# Reading a minibinder's interface with a response regulator

A tyrosine sits on a strand of our target, a bacterial response regulator, beside a helix lined with valine, alanine and leucine. Facing it is a 94-residue minibinder. Every structure here, and every gain, loss or tie in binding, is a computational estimate rather than a measurement.

Target: MNSINLLIVDDEKRFLSTAKRLLDKRGMDTTICSNGPDALKILEECSIDVVLLDIKMPGGIDGMELLRRIRQERPDIEVILLTGHVSVESAVEGLKLGAFDYLLKPLTISEIQAKVEEAFARKQTKKEVARREEVDEGTDRPLTAGTRSTG

Starting binder: SEQERKNFAAANVVIDEYRASKTPEELQAAVLARLASGKDGVTLSELLRILVKRLIREMDAGNKEAARVLHDAIAILFELHPELAKAGLFRPDN

Backbone model:
């Protein structure tokens, strides 16, 4: 059984440390960071399946810009937005940019776990569809049709 | 799907409540009462996500009046969520 590789990006250090501890107990492989630049480095260096991303962060790259870059550069990664303070416009923008969903703070660990598992399942479905399409192209001309099948 | 039909119906209820309400507080009270009744089986957070997804659908379809109603209703209901978020705590689910 493979754990889900989860990245949590949020500027609230208490939230990060608590979430990592509790989600790891539930079988996740959780990496945490508190800013966009560090998140981008982690995404380049580590295998990440799902990102849990705070929309509002201090510093250089805000959460919406990070979402845009992930969706452009790593569409295989599912992104779930976290927000305690969202406008209608930011919720619409995030979903239209391709976020899997968003969660409103405050949260339980079960709510986070369920959404992460749901996002991971969509990632695996997309991967399976792509694999089937690749296999279908590779089997259009069966290699063994008319081959020597005699002993 | 069945879930999509349930979500569509839940959003329609909020649209109807918005149109029947004379103040933002009336909408908030009506939605809280409905959530407390358990009829829809959703939390406020789930309902807000349903409404935002419906708003996107109406915007893409060019249904300007429905989109405006949904935008306004969602904004009013988001104010409920920040009040809950002032308890602001990461809560155990046990």
């Amino acid at each position: 059984m493979n754990s889900i590789n989860l990245l949590i990006v949020d500027d609230e250090k208490r939230f990060l440390s608590t979430a990592k501890r509790l989600l790891d107990k539930r079988g996740m492989d959780t990496t945490i960071c508190s800013n966009g630049p560090d998140a981008l480095k982690i995404l380049e260096e580590c295998s990440i399946d799902v990102v849990l991303l705070d929309i509002k962060m201090p510093g250089g790259i805000d959460g919406m810009e990070l979402l845009r870059r992930i969706r452009q550069e790593r569409p295989d990664i599912e992104v779930i937005l976290l927000t305690g303070h969202v406008s209608v416009e930011s919720a619409v923008e995030g979903l239209k940019l391709g976020a899997f969903d968003y969660l409103l703070k405050p949260l339980t660990i079960s709510e986070i776990q369920a959404k992460v598992e749901e996002a991971f399942a969509r990632k695996q479905t997309k991967k399976e569809v792509a694999r089937r399409e690749e296999v279908d192209e590779g089997t259009d001309r069966p290699l063994t049709a008319g081959t020597r099948s005699t002993g | 799907s069945e879930q999509e039909r349930k979500n569509f119906a839940a959003a329609n209820v909020v649209i109807d409540e918005y149109r029947a309400s004379k103040t933002p507080e009336e909408l908030q009270a009506a939605v809280l009462a409905r959530l407390a009744s358990g009829k829809d089986g959703v939390t406020l957070s789930e309902l807000l996500r349903i409404l935002v997804k419906r708003l996107i659908r109406e915007m893409d379809a060019g249904n300007k009046e429905a989109a405006r109603v949904l935008h306004d209703a969602i904004a009013i209901l988001f104010e409920l969520h920040p009040e809950l978020a002032k308890a602001g705590l990461f809560r155990p689910d046990n």

That tyrosine is the target's Y102. The binder's helix 3 lies against it and the target's A91, V92 and L95, while helix 4 covers the target's V86, S87 and V88. Each mutant alters the binder and is compared with the current lead, the best design so far.

## 1. A29D

Q: Would A29D tighten or loosen the predicted grip on the target?

A: Loosen it. A29, in the binder's helix 2, has no stable contact with the target, yet the aspartate mutant cannot be placed with confidence. Contacts don't explain this, though a new charge might disturb the binder's own fold.

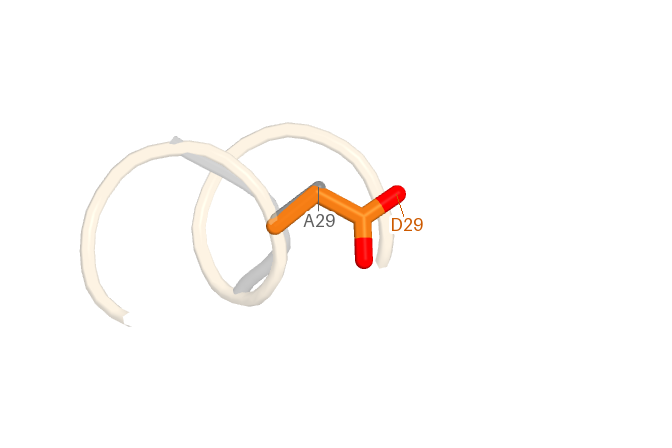
A29D on the earlier design's pose, with no target residue near enough to draw; close-ups show old side chains gray, new ones orange and target residues blue. Here and below, any dashes link polar atoms that lie close in one sampled model; the discussion ignores those that don't recur across predictions.

## 2. F90Q

Q: What is the predicted impact of F90Q on binding strength?

A: Essentially none. The binder's loop residue F90 only grazes the target's L107 and T108, and glutamine rests against the target's P106 instead. The ring seems to contribute little in this pose. The starting design remains the current lead.

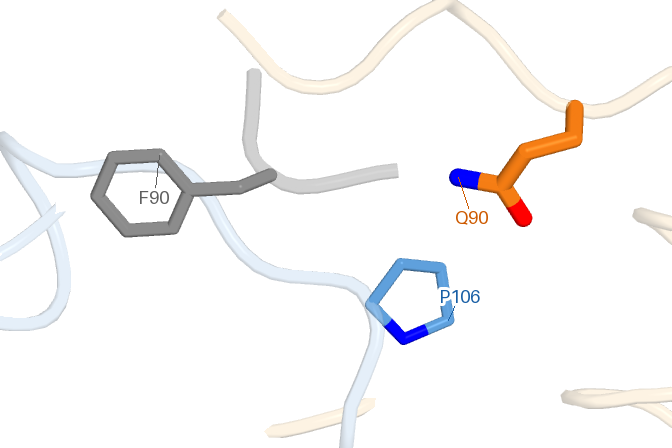
F90Q beside the target's P106, with the old binder laid onto the new pose.

## 3. R49Q/F78Y

Q: Is R49Q/F78Y likely to harm binding?

A: Yes, it is predicted to. In the current lead, R49 on helix 3 forms a salt bridge with the target's D101 and hydrogen-bonds to its Y102 backbone. F78 on helix 4 covers the target's V86, S87 and V88. The mutant has no reliable pose. Either losing the charge or adding a hydroxyl near greasy side chains could be responsible.

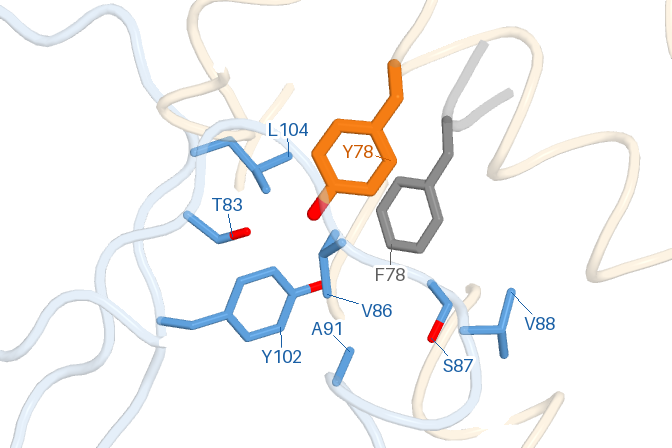
F78Y on the earlier design's pose, near the target's V86, S87, V88 and Y102.

## 4. L89T

Q: Plainly, is L89T expected to help or harm binding?

A: Help. L89, in the binder's loop, has no lasting target contact, whereas threonine brushes the target's E12, P106 and L107. Its neighbor F90 now settles against the target's F15, T18, L22 and I109, so the smaller, more polar residue may let the loop seat differently. This mutant becomes the current lead.

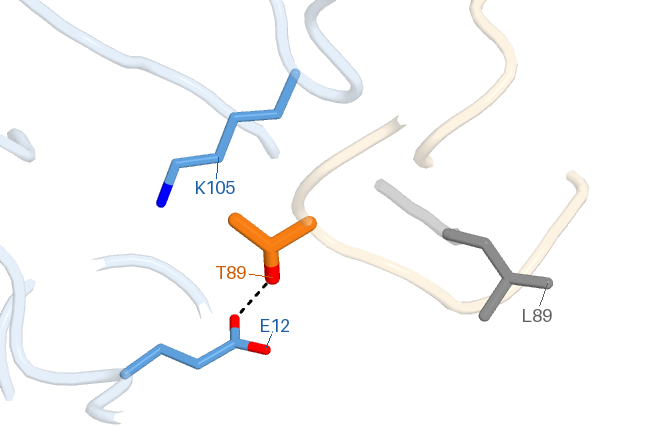
L89T near the target's E12 and K105, with the old binder laid onto the new pose.

## 5. I74V/F90Y

Q: Does I74V/F90Y raise, lower or preserve predicted binding?

A: It lowers it. Position 74 on helix 4 still meets the target's V88, with a smaller side chain. Tyrosine at 90 keeps the target's T18, L22 and I109 but loses F15, and the binder's H81 stops leaning on the target's K105. A hydroxyl may suit this mostly nonpolar patch poorly, but neither mutation is tested alone.

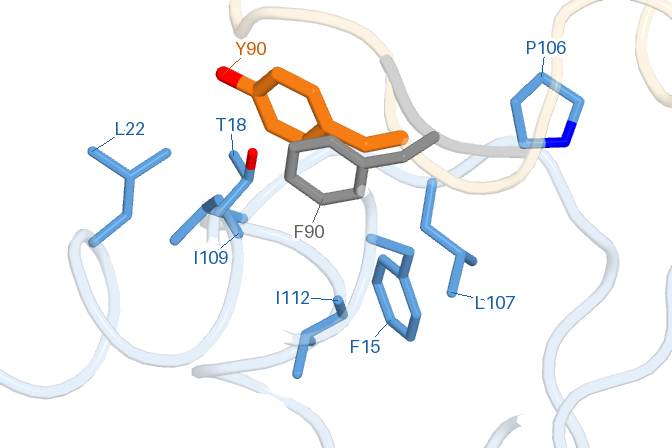
F90Y among the target's F15, T18, L22 and I109.

## 6. D93E

Q: Would D93E tighten or loosen the modelled grip?

A: Loosen it. D93, near the binder's tail end, makes a salt bridge with the target's R26 and hydrogen bonds with its T108 and S110. Glutamate keeps the charge but holds none of these contacts. In this version of the loop, the extra carbon may misplace the carboxylate.

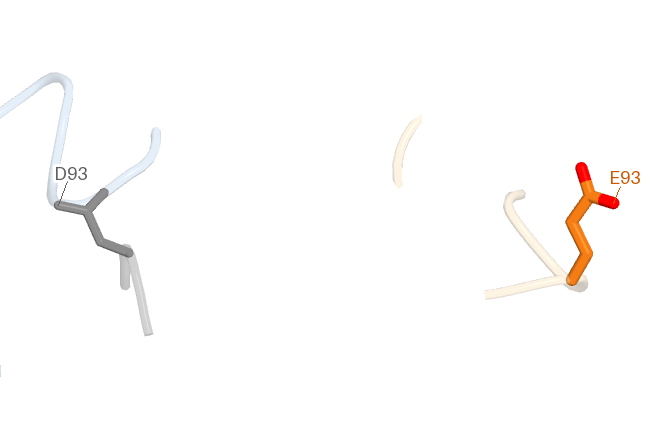
D93E with the old binder laid onto the new pose, and no target residue close enough to draw.

## 7. V69I/F78L/G88A

Q: How does V69I/F78L/G88A affect computed binding strength?

A: It falls sharply, and no dependable pose emerges. In the current lead, V69 on helix 4 is off the interface and the loop's G88 skims the target's P106. F78, however, spans the target's V86, S87, V88 and L104. Losing that broad ring is a plausible cause, though the other mutations may contribute.

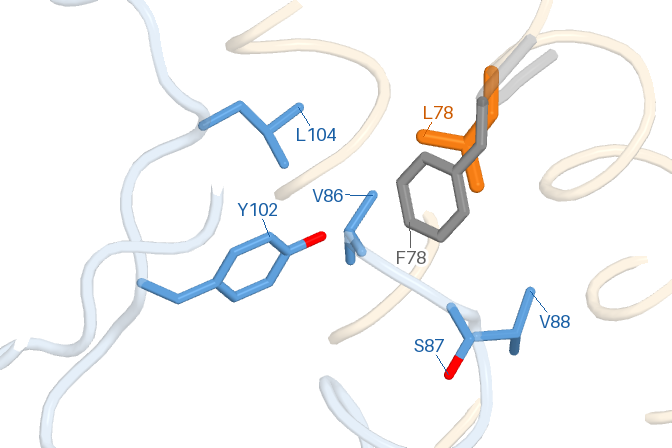
F78L beside the target's V86, S87, V88, Y102 and L104.

## 8. V52A/F90M/R91K

Q: Is V52A/F90M/R91K predicted to harm binding?

A: Yes, severely. V52 on helix 3 nestles against the target's A91, V92 and Y102, and F90 covers the patch around the target's F15. The loop's R91 lies on the target's P106 and pairs backbone to backbone with its L107. With all three changed, the binder's placement becomes uncertain. Lost nonpolar packing could explain it, but no single mutation can be blamed.

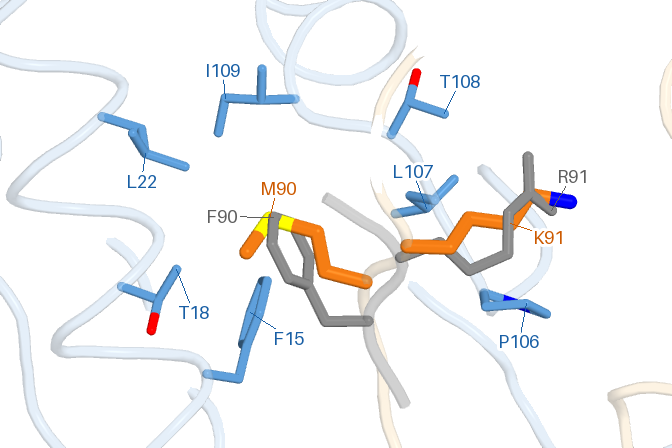
F90M/R91K near the target's F15, T18, L22, P106 and L107.

## 9. I74W/H81I/L84S

Q: Does I74W/H81I/L84S help or harm binding in the prediction?

A: It harms it. All three sit on helix 4. Tryptophan at 74 reaches beyond the target's V88 to V86 and S87, while the binder's F78 loses V88, perhaps crowded out. Isoleucine gives up H81's contacts with the target's L104 and K105, including a hydrogen bond. Serine drops L84's light touch on the target's G84 and H85. New contacts elsewhere, including a salt bridge from the binder's R91 to the target's E111, evidently don't compensate.

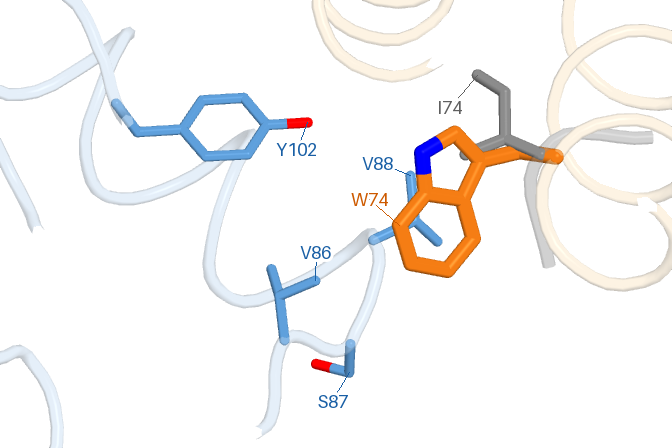
I74W beside the target's V86, S87, V88 and Y102.

## 10. F8R/P82Y

Q: Is F8R/P82Y expected to raise, lower or preserve binding?

A: Raise it, by a wide margin. Position 8 on helix 1 stays off the interface. On helix 4, P82 scarcely reaches the target's P106, whereas tyrosine lies against the target's H85. The binder's E79 also gains a hydrogen bond to H85 and F78 reaches the target's A91, although L48 and H81 lose contacts. Replacing a helical proline with an aromatic ring could aid both fold and packing, but F8R may share the credit. Both carry forward.

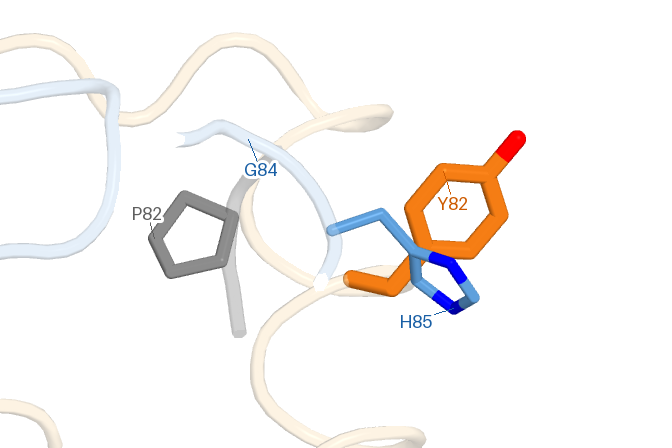
P82Y by the target's G84 and H85, with the old binder laid onto the new pose.

## 11. M59F/A75F

Q: Would M59F/A75F tighten or loosen the computed grip?

A: Loosen it greatly. M59 on helix 3 rests on the target's V92, while phenylalanine there merely grazes the target's K96. Position 75 on helix 4 only brushes the target's V88, before and after. The binder's V52 and F78 also shed contacts, suggesting that the added bulk disrupts a close fit.

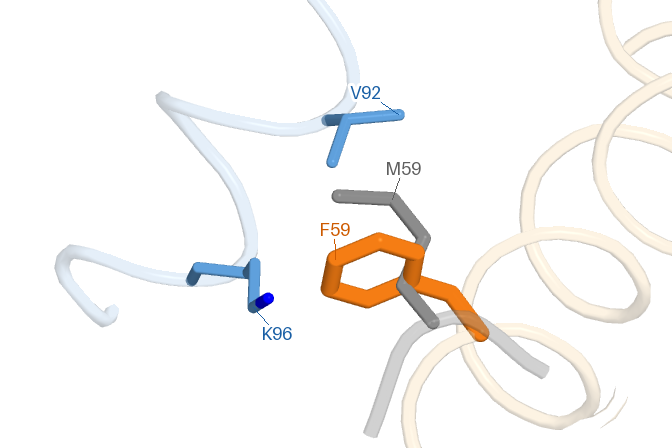
M59F near the target's V92 and K96.

## 12. R49K

Q: What does R49K do to predicted binding strength?

A: It decreases it. Lysine keeps the salt bridge to the target's D101, adds contact with its Y102 and, like arginine, sits near its positively charged K115. The contacts don't account for the loss, but charge alone is apparently not enough here.

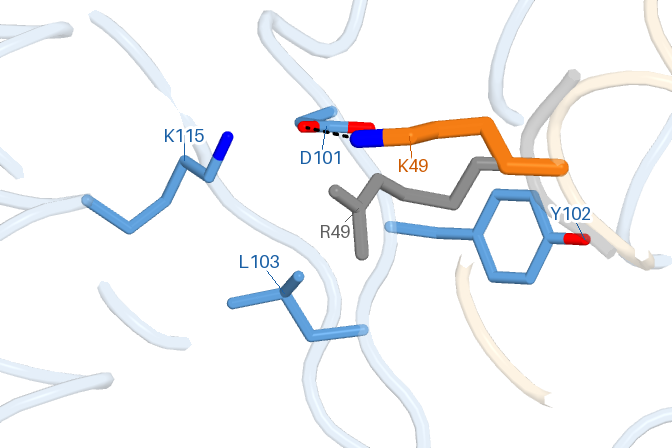
R49K among the target's D101, Y102, L103 and K115.

## 13. A87G/G88Q/D93E

Q: Is A87G/G88Q/D93E likely to be harmful to binding?

A: No, it is predicted to be beneficial. Position 87 in the loop stays clear of the target, while glutamine at 88 gains contact with the target's P106. Glutamate at 93 keeps the salt bridge to the target's R26 and the hydrogen bonds to S110, and reaches the I109 backbone too. The binder's L48 regains the target's L104, though E79's bond to the target's H85 goes.

D93E alone fared worse in mutant 6, so its effect appears to depend on its surroundings, perhaps on the loop's shape. All three mutations enter the current lead.

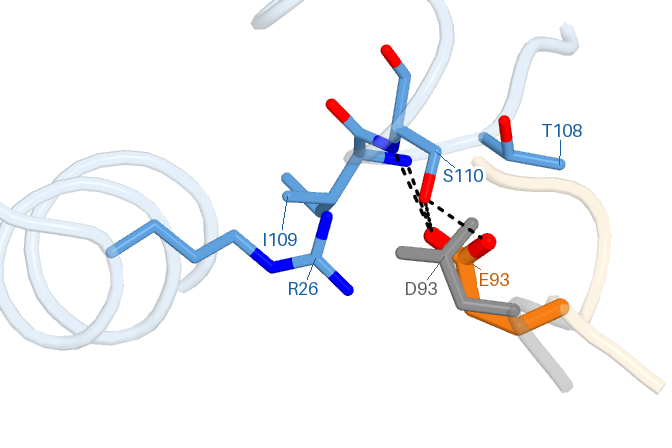
D93E with the target's R26, T108, I109 and S110.

## 14. R91N

Q: Put simply, does R91N help or harm modelled binding?

A: It harms it. The binder's R91 runs along the target's P106, L107 and T108, hydrogen-bonds to that backbone and forms a salt bridge with the target's E111. Short, neutral asparagine only skims T108, and the binder's T89 and F90 lose contacts too. Arginine's reach and charge probably help anchor the loop.

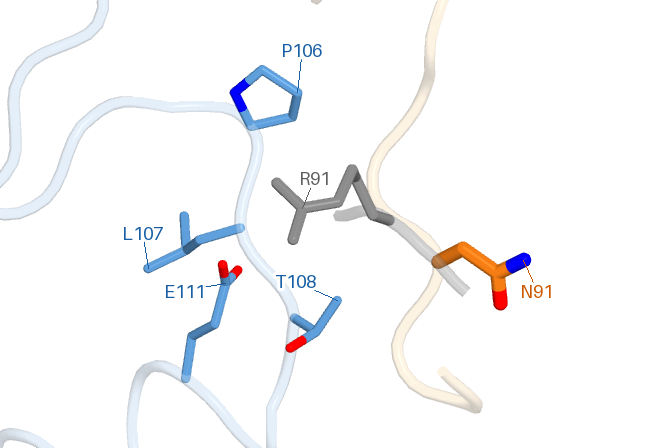
R91N alongside the target's P106, L107, T108 and E111.

## 15. D60M/R91K/E93L

Q: Does D60M/R91K/E93L raise, lower or preserve computed binding?

A: It lowers it. Methionine at 60 on helix 3 forfeits the salt bridge to the target's K96. Lysine at 91, though still positive, keeps none of arginine's contacts. Leucine at 93 trades the polar links around the target's R26 and S110 for contact with its F15. These lost pairings probably matter, but their shares can't be separated.

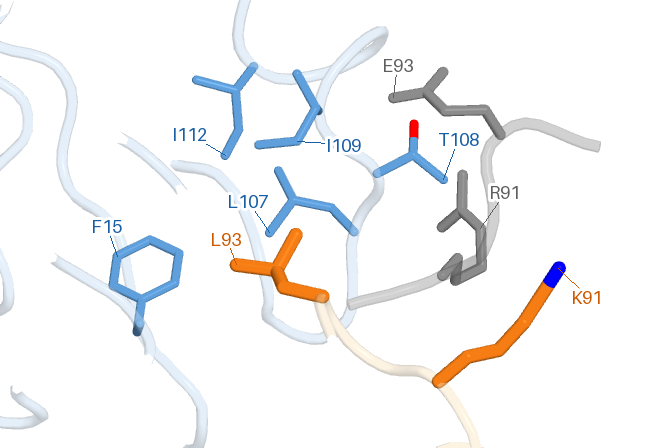
R91K/E93L near the target's F15, L107, T108 and I109, with the old binder laid onto the new pose.

## 16. R49I/H71I

Q: Would R49I/H71I tighten or loosen the expected grip?

A: Loosen it. The binder's R49 now lies along the target's Y102 and L103, and isoleucine keeps only Y102. On helix 4, H71 touches the target's V88 and hydrogen-bonds to its E89, whereas isoleucine cannot make that bond and hardly reaches V88. The binder's L55 and M59 also slip off the target's V92. Either mutation could be responsible.

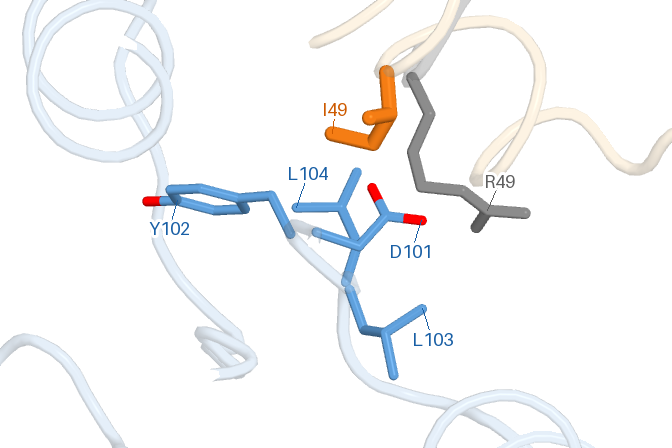
R49I by the target's D101, Y102, L103 and L104.

## What this target wants

Mutant 13 is the best design overall, carrying F8R/P82Y/A87G/G88Q/L89T/D93E. Its modelled interface is confident, and it is predicted to bind far better than the start.

Final binder: SEQERKNRAAANVVIDEYRASKTPEELQAAVLARLASGKDGVTLSELLRILVKRLIREMDAGNKEAARVLHDAIAILFELHYELAKGQTFRPEN

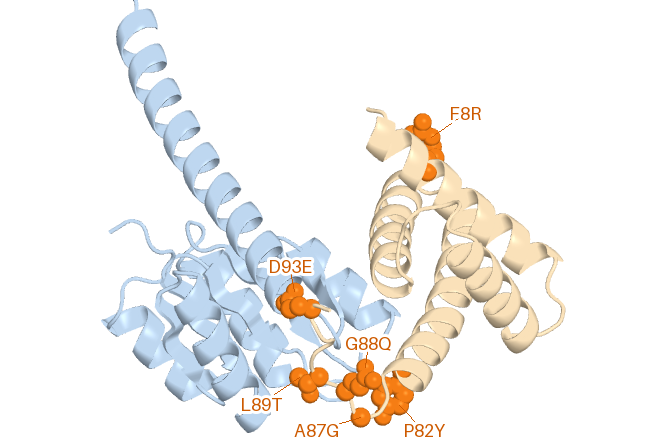
The final complex, with the target pale blue, the binder pale orange and side chains that differ from the start as orange spheres.

The predictions favor a close-fitting nonpolar center. The binder's V52, L55, I56 and M59 surround the target's V92, while I74 and the ring of F78 cover its V88. The binder's Y82 adds an aromatic contact with the target's H85, although it was only tried alongside F8R.

In the binder's loop, they favor threonine over leucine at 89, phenylalanine at 90 against the target's F15 and I109, and arginine at 91 reaching the target's E111. Position 93 suits an acid facing the target's R26 and S110, with the preferred length apparently depending on context.

Around the rim, the favored designs keep arginine at 49, K53 and D60 opposite the target's D101 and K96, and hydrogen-bonding histidines at 71 and 81. The predictions argue against lysine at 49, asparagine at 91 and aspartate at 29. Less certainly, since these changes came in groups, they also discourage crowding the center with new rings, replacing F78 or swapping polar partners for greasy side chains.